# Fitting a nanobody to the cysteine loops of Lar

How can a binder grip a surface made largely of small residues and exposed backbone? The bacterial restriction alleviation protein Lar poses this problem at a pair of cysteine-bearing loops, flanked by acidic side chains. Polar groups buried there must give up water and find new hydrogen-bond partners.

Target sequence: MDITEEIELHDCPICAGAGLIEEEDHGYYVACLDCGSYTGTVGYKDEDGRKQAAERAAMLWNTGKVINSAPGE

Starting nanobody: QVQLVETGGGSVQAGDSLTLSCAASERPLDTYSNGWYRQVPGKEREPVAALSRSRGRPNYADSVEGRFTISRDNAKNTMYLRMSSLKPEDTAVYYCAAPEYLAHRDYKYYWGQGTQVTVSS

A model of the two together, with the target as the first chain:
Amino acid sequence: MDITEEIELHDCPICAGAGLIEEEDHGYYVACLDCGSYTGTVGYKDEDGRKQAAERAAMLWNTGKVINSAPGE
Amino acid sequence: QVQLVETGGGSVQAGDSLTLSCAASERPLDTYSNGWYRQVPGKEREPVAALSRSRGRPNYADSVEGRFTISRDNAKNTMYLRMSSLKPEDTAVYYCAAPEYLAHRDYKYYWGQGTQVTVSS
Repeated sequence: MDITEEIELHDCPICAGAGLIEEEDHGYYVACLDCGSYTGTVGYKDEDGRKQAAERAAMLWNTGKVINSAPGE
Repeated sequence: QVQLVETGGGSVQAGDSLTLSCAASERPLDTYSNGWYRQVPGKEREPVAALSRSRGRPNYADSVEGRFTISRDNAKNTMYLRMSSLKPEDTAVYYCAAPEYLAHRDYKYYWGQGTQVTVSS
């Protein structure tokens, strides 16, 4: 079951592009598809905390709490 | 994969206007994000203006807001940067770019070769 399906993401707070919620190493973050902005990773310890971690990552994104990295090399 | 060629750079006086063009080949620009970046020698490239991928929503660096306009002509597969009220601090090599997100905060950037803009006081 994709627990992120019900989670709404606003436009990127930096470039207004689309965001993508992703999981990595027992945590969730949101990354911009366009400009290199991303949230901090919200970790979880077990399956019970997984959805809450994803929701918190989306909240960081939706309130503009992002890191903007330089263009990739 | 897309190939990008910038044109339109040159030397102008402060207060002048200049329009840069970025012609793309191989793939439509509207399947990528589109952006203009600039680089002063010895410094990192910095973003100037961007359009969101499918909707063409513009966004600008604070330093150029109100003076620069980004646009895209999908029929010509060309992106533009109209620069007005140019200042000496706008002097840089300007690059167009087509960022493509891969996964896990990893991006592939397709860059043009750059076009020099020099603004004299």

Numbering is sequential along each chain rather than by an antibody scheme. All structures and binding effects here came from a prediction model, and none was measured. Each mutant was built from and compared with the parent, the best design at that point.

## P58T and D106N

The starting nanobody had no reliable pose, so neither P58 in CDR2 nor D106 in CDR3 had known contacts. With both mutations, engagement was predicted to be enhanced, and this mutant became the parent.

T58 only grazed target A16, and N106 made no lasting contact. Freeing the backbone from proline or removing a negative charge near an acidic target may have helped, but the contacts did not explain the gain.

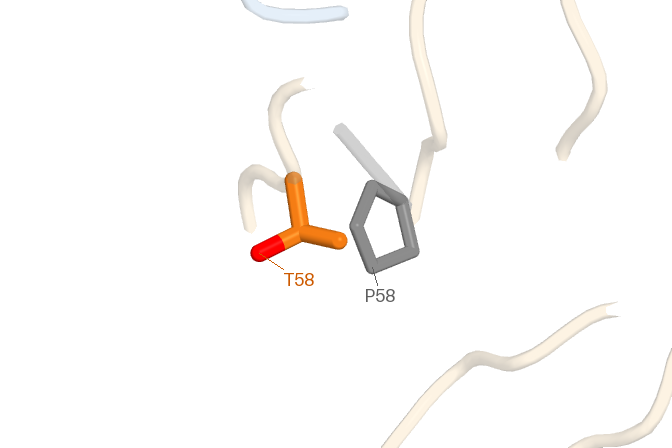
P58T, with no target residue near enough to draw; close-ups show old side chains in gray, new ones in orange and target residues in blue. Here and below, any dashes link polar atoms that lie close in one sampled model; the description keeps to bonds found in a majority of the models.

## S33R and L51M

Binder S33 in CDR1 lay against target D34, while L51 in CDR2 brushed target C15. The pair was predicted to be strongly affinity-reducing.

The model could no longer place the binder reliably. Arginine can pair with aspartate, but perhaps it was too long for a space occupied by serine.

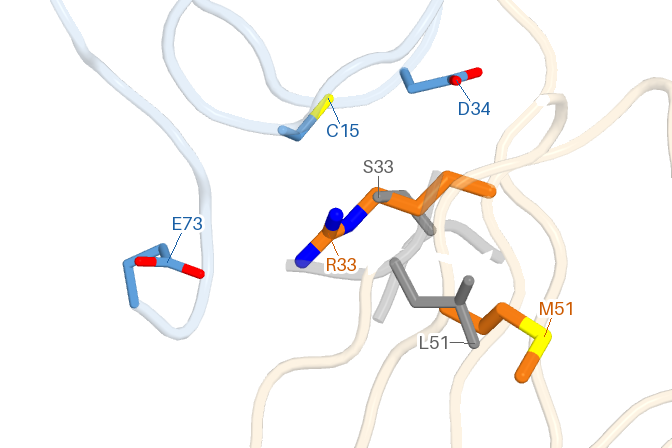
S33R and L51M with target C15, D34 and E73.

## S33N, R55W and Y101R

Besides the S33 contact with target D34, this mutant altered R55, which formed a salt bridge with target D11, and CDR3 residue Y101, which hydrogen-bonded to target E22 and covered A31, L33, D34 and G36. With these mutations, the binder was expected to fall far short of the parent.

No dependable pose remained. Disturbing all three CDRs together left the cause unresolved.

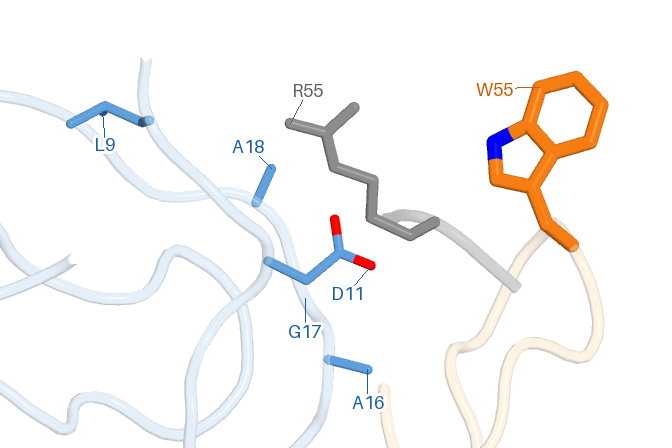
R55W overlaid on the parent's pose, near target D11, A16, G17 and A18.

## R53K, R55M and R105G

Binder R53 hydrogen-bonded through its backbone to target D34, while R55 and R105 formed salt bridges with target D11 and E24. R105 also rested on target Y29 and Y38. Binding dropped sharply, according to the model.

The pose became uncertain. Glycine at 105 could supply neither charge nor packing, a plausible cost, though it was not tested alone.

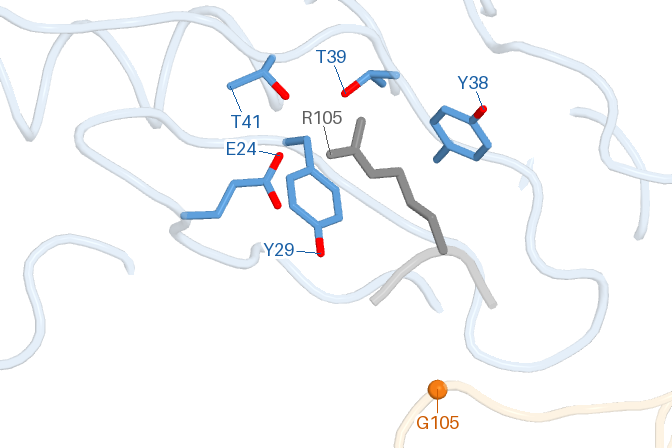
R105G overlaid on the parent's pose, near target E24, Y29 and Y38.

## Y101W, Y107R and Y109M

These CDR3 tyrosines spanned the site: Y101 bonded to target E22, Y107 to the S69 backbone, and Y109 to S69 and the C35 backbone. Predicted binding was greatly weakened relative to the parent.

No convincing complex formed. Replacing all these rings and hydroxyls at once probably changed too much of the loop's surface.

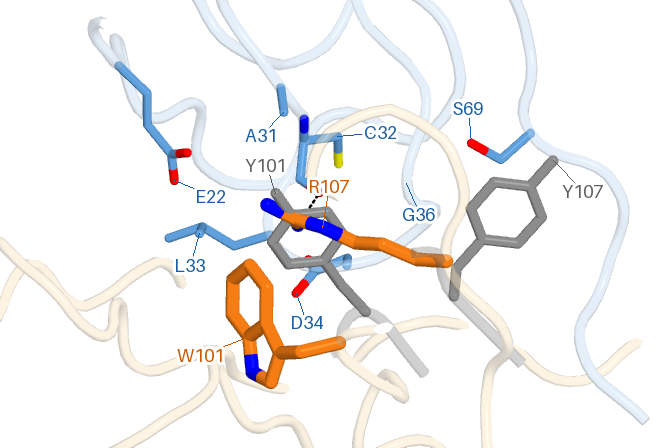
Y107R and Y101W with target E22, L33, D34, G36 and S69.

## S54T, R55T and P99I

Binder S54 hydrogen-bonded to target D34 and the A18 backbone, R55 paired with target D11, and P99 in CDR3 touched target C35. Engagement was likely enhanced, by the model's estimate, and all three mutations were carried forward.

T54 kept the serine's bonds and added packing on target D34. T55 traded the salt bridge for a bond to the target's A16 backbone, while I99 still covered C35. Binder S52 also gained a bond to target D34. Short, branched side chains may have suited these loops.

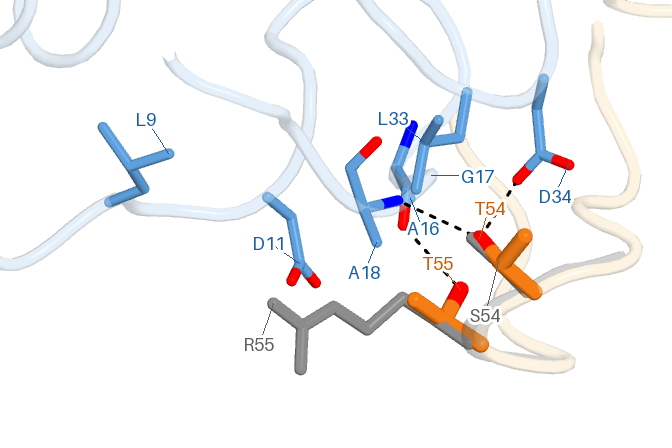
R55T and S54T with target D11, A16, A18 and D34.

## S33T, S52G and Y107N

Binder S33 and S52 hydrogen-bonded to target D34, and Y107 now bonded to the target backbone at C32 and C35. The combination was predicted to be affinity-neutral, so the parent stayed.

T33 added packing on target C15, G52 bonded backbone to backbone with C15, and N107 reached the backbone of target L33 and D34. Losses elsewhere, including the bond from Y101 to target E22, may have offset these gains.

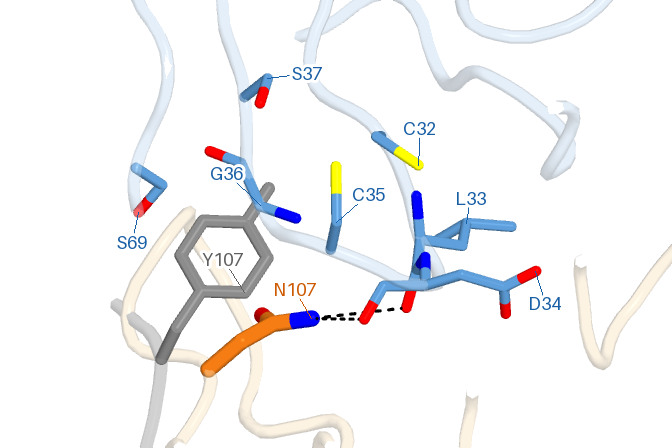
Y107N with target C32, L33, D34, C35 and G36.

## S52G and R105K

Binder S52 bonded to target D34, while R105 paired with target E24, bonded to T41 and lay on Y29 and Y38. This mutant was expected to underperform the parent.

G52 barely met the target. K105 kept the aromatic packing but lost the polar contacts, suggesting that charge alone could not replace arginine's reach and geometry.

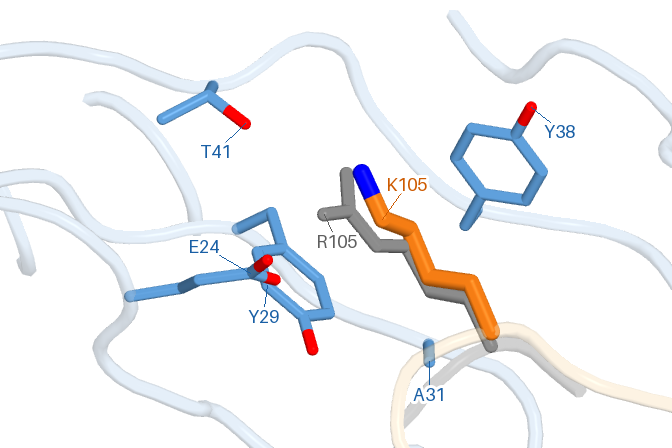
R105K with target E24, Y29, Y38 and T41.

## A50L, Y101W and H104R

Binder A50 in CDR2 touched target C15. Y101 and H104 both hydrogen-bonded to target E22, with Y101 also packing on L33. Modelled binding dropped.

L50 reached target I14, W101 stayed on L33, and R104 formed a salt bridge with E24. However, the bonds to target E22 vanished and binder R105 lost its hold on Y38 and T41, perhaps outweighing the additions.

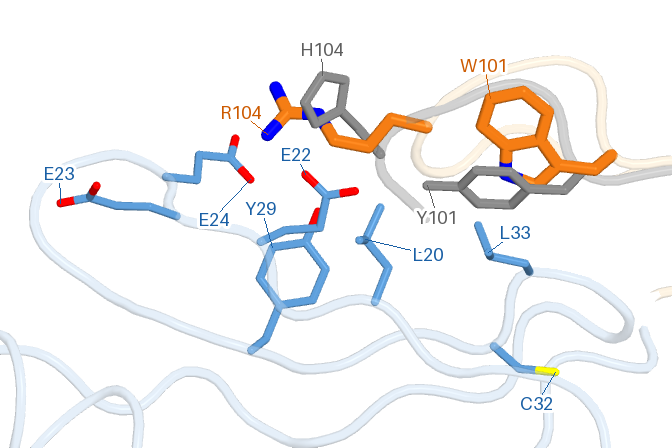
H104R and Y101W with target E22, E24, Y29 and L33.

## S52R, R53V and Y101L

Binder S52 bonded to target D34, R53 skimmed it, and Y101 contacted target E22 and L33. The prediction was for much weaker binding than the parent's.

The binder had no credible pose. Arginine at 52 may have crowded the target loops, although either other mutation could have contributed.

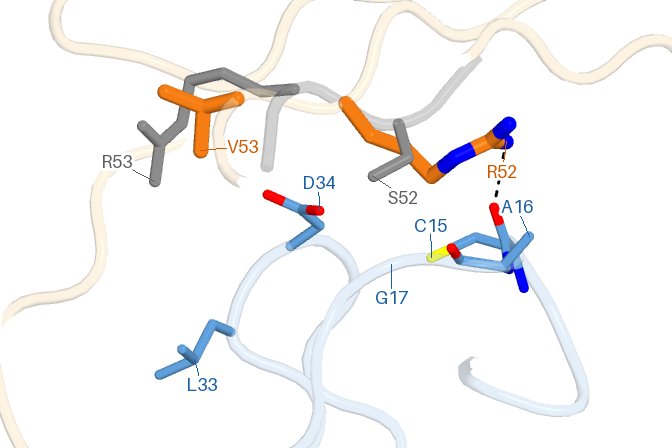
S52R and R53V with target C15, A16, G17 and D34.

## T55H, H104R and Y109L

Binder T55 bonded to the target's A16 backbone, H104 to E22, and Y109 to the G36 backbone. With these substitutions, engagement was predicted to be impaired.

H55 kept its backbone bond and added one to target D11. R104, however, made only glancing contacts, and L109 packed on target P71 without a hydrogen bond. Lost polar anchoring in CDR3 was a plausible cause.

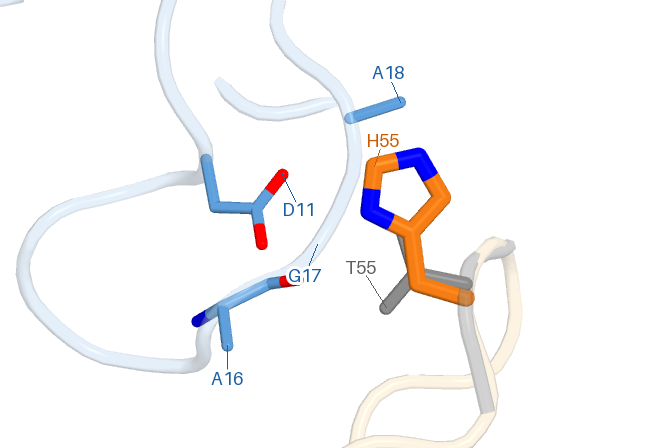
T55H with target D11, A16, G17 and A18.

## N59F and Y107V

Binder N59 in CDR2 hydrogen-bonded to the target backbone at P13 and I14, as Y107 did at C32 and C35. The pair was rated affinity-reducing by the model.

F59 still packed on target I14 and C15, and V107 on C35 and G36, but neither side chain could hydrogen-bond. Covering backbone without satisfying it probably carried a cost.

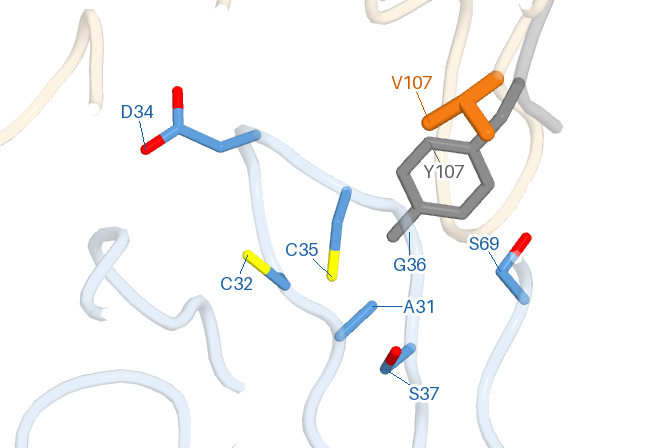
Y107V with target C32, D34, C35 and G36.

## T55Y, R57S and Y107F

Binder T55 bonded to the target's A16 backbone, R57 in CDR2 formed a salt bridge with D11, and Y107 bonded to the C32 and C35 backbone. This mutant was expected to trail the parent by a wide margin.

No trustworthy pose emerged. Losing both a charge pair and a hydroxyl, while enlarging position 55, may have been too much.

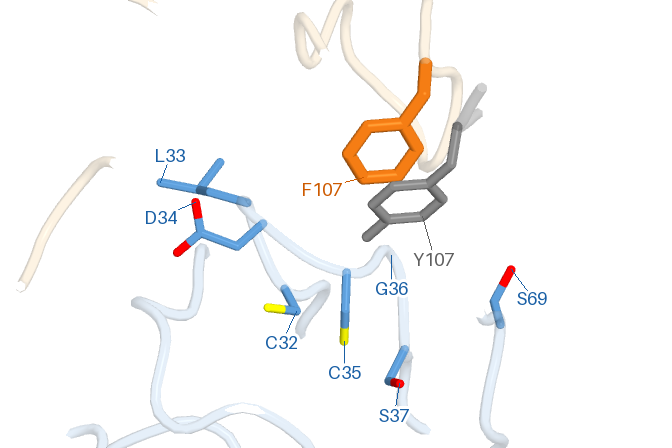
Y107F with target C32, D34, C35 and G36.

## S33T, L51R and Y107N

Binder S33 bonded to target D34, L51 had no persistent contact, and Y107 bonded to the target's C32 and C35 backbone. Binding rose in the model, and this mutant became the parent.

T33 again added packing on target C15, and N107 bonded to the L33 and D34 backbone. The same two mutations had been neutral alongside S52G, so context mattered. R51 scarcely reached target C15, leaving any contribution from it unexplained by direct contact.

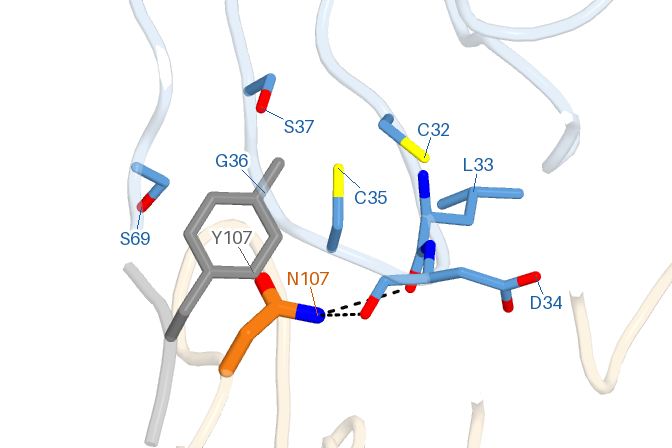
Y107N with target L33, D34, C35, G36 and S69.

## T33R and H104F

Binder T33 packed against target C15 and bonded to D34, while H104 rested on target E22. Predicted binding was far weaker than the parent's.

The pose was lost, as in the earlier mutant with arginine at 33, which strengthened the case for crowding. Phenylalanine beside a carboxylate may also have been unfavorable.

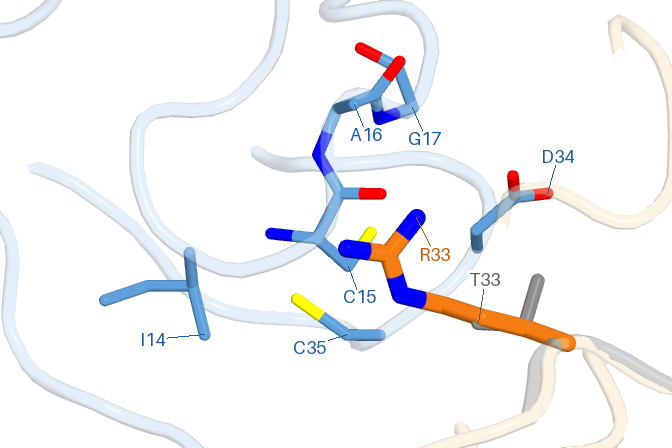
T33R overlaid on the parent's pose, near target C15, D34 and C35.

## T54N, T58F and Y109D

Binder T54 hydrogen-bonded to target D34, and T58 grazed A16. Y109 bonded to the target's C35 backbone and covered S69, A70 and P71. With these mutations, engagement was expected to be severely impaired.

The model found no reliable arrangement. Aspartate at 109 replaced a broad ring with a negative charge facing an acidic protein, one possible cause.

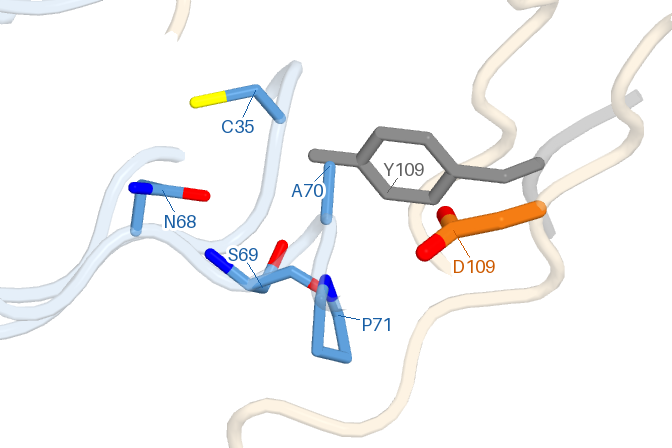
Y109D with target C35, S69, A70 and P71.

## S52G, R53M and A103S

Binder S52 touched target A16 and bonded to D34, R53 skimmed D34, and A103 in CDR3 had no stable contact. The set was predicted to be affinity-enhancing and was kept.

G52 bonded backbone to backbone with target C15, the M53 backbone bonded to D34, and T54 regained its bond to the A18 backbone. S103 stayed clear of the target. CDR2 may have settled closer, though glycine's mixed history argued against crediting it alone.

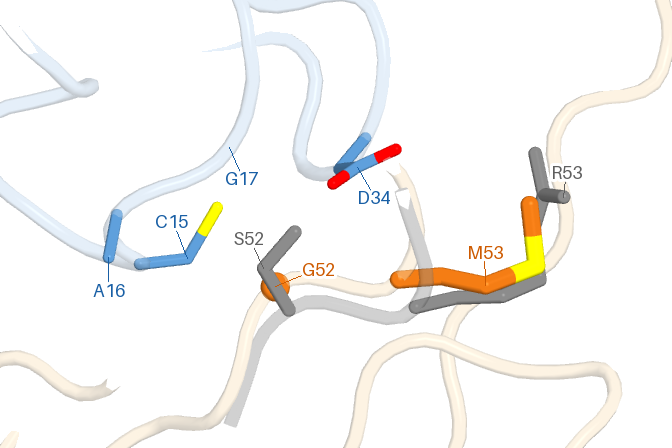
S52G and R53M with target C15, A16, G17 and D34.

## What the predictions favor against Lar

That last mutant was the best design overall, with far better predicted binding than the start and a moderately confident interface.

Final nanobody: QVQLVETGGGSVQAGDSLTLSCAASERPLDTYTNGWYRQVPGKEREPVAARGMTTGRTNYADSVEGRFTISRDNAKNTMYLRMSSLKPEDTAVYYCAAIEYLSHRNNKYYWGQGTQVTVSS

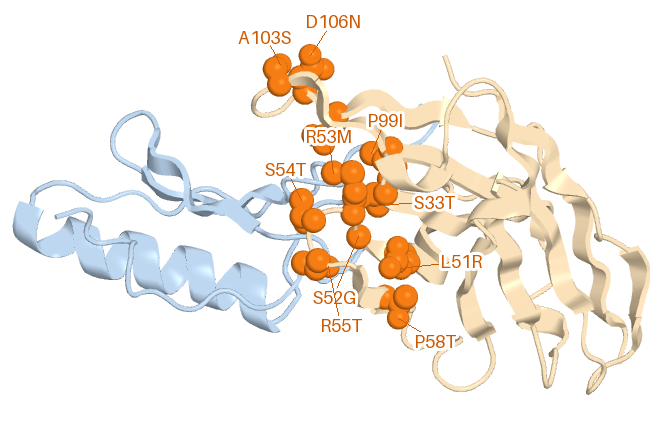
The final complex, with the target in pale blue, the binder in pale orange and side chains that differ from the start as orange spheres.

Because mutations came in groups, individual preferences remained inferences. The predictions favored compact residues around target C15 and D34: threonine at binder positions 33, 54 and 55, with glycine or serine at 52. They also favored side chains that could satisfy exposed target backbone, with N59 at P13 and I14, N107 at L33 and D34, and Y109 at C35.

Around this core, binder A50, I99, Y101 and W111 packed on target C15, C35, L33 and P71, respectively. At the edges, the favored design kept R57 paired with target D11, H104 against E22 and R105 on Y29.

The predictions argued against arginine at 33, 52 or 104, large aromatics at 55, and replacements at 59, 107 or 109 that could not hydrogen-bond. Despite the target's acidity, they favored close fit and satisfied backbone over simply adding positive charge.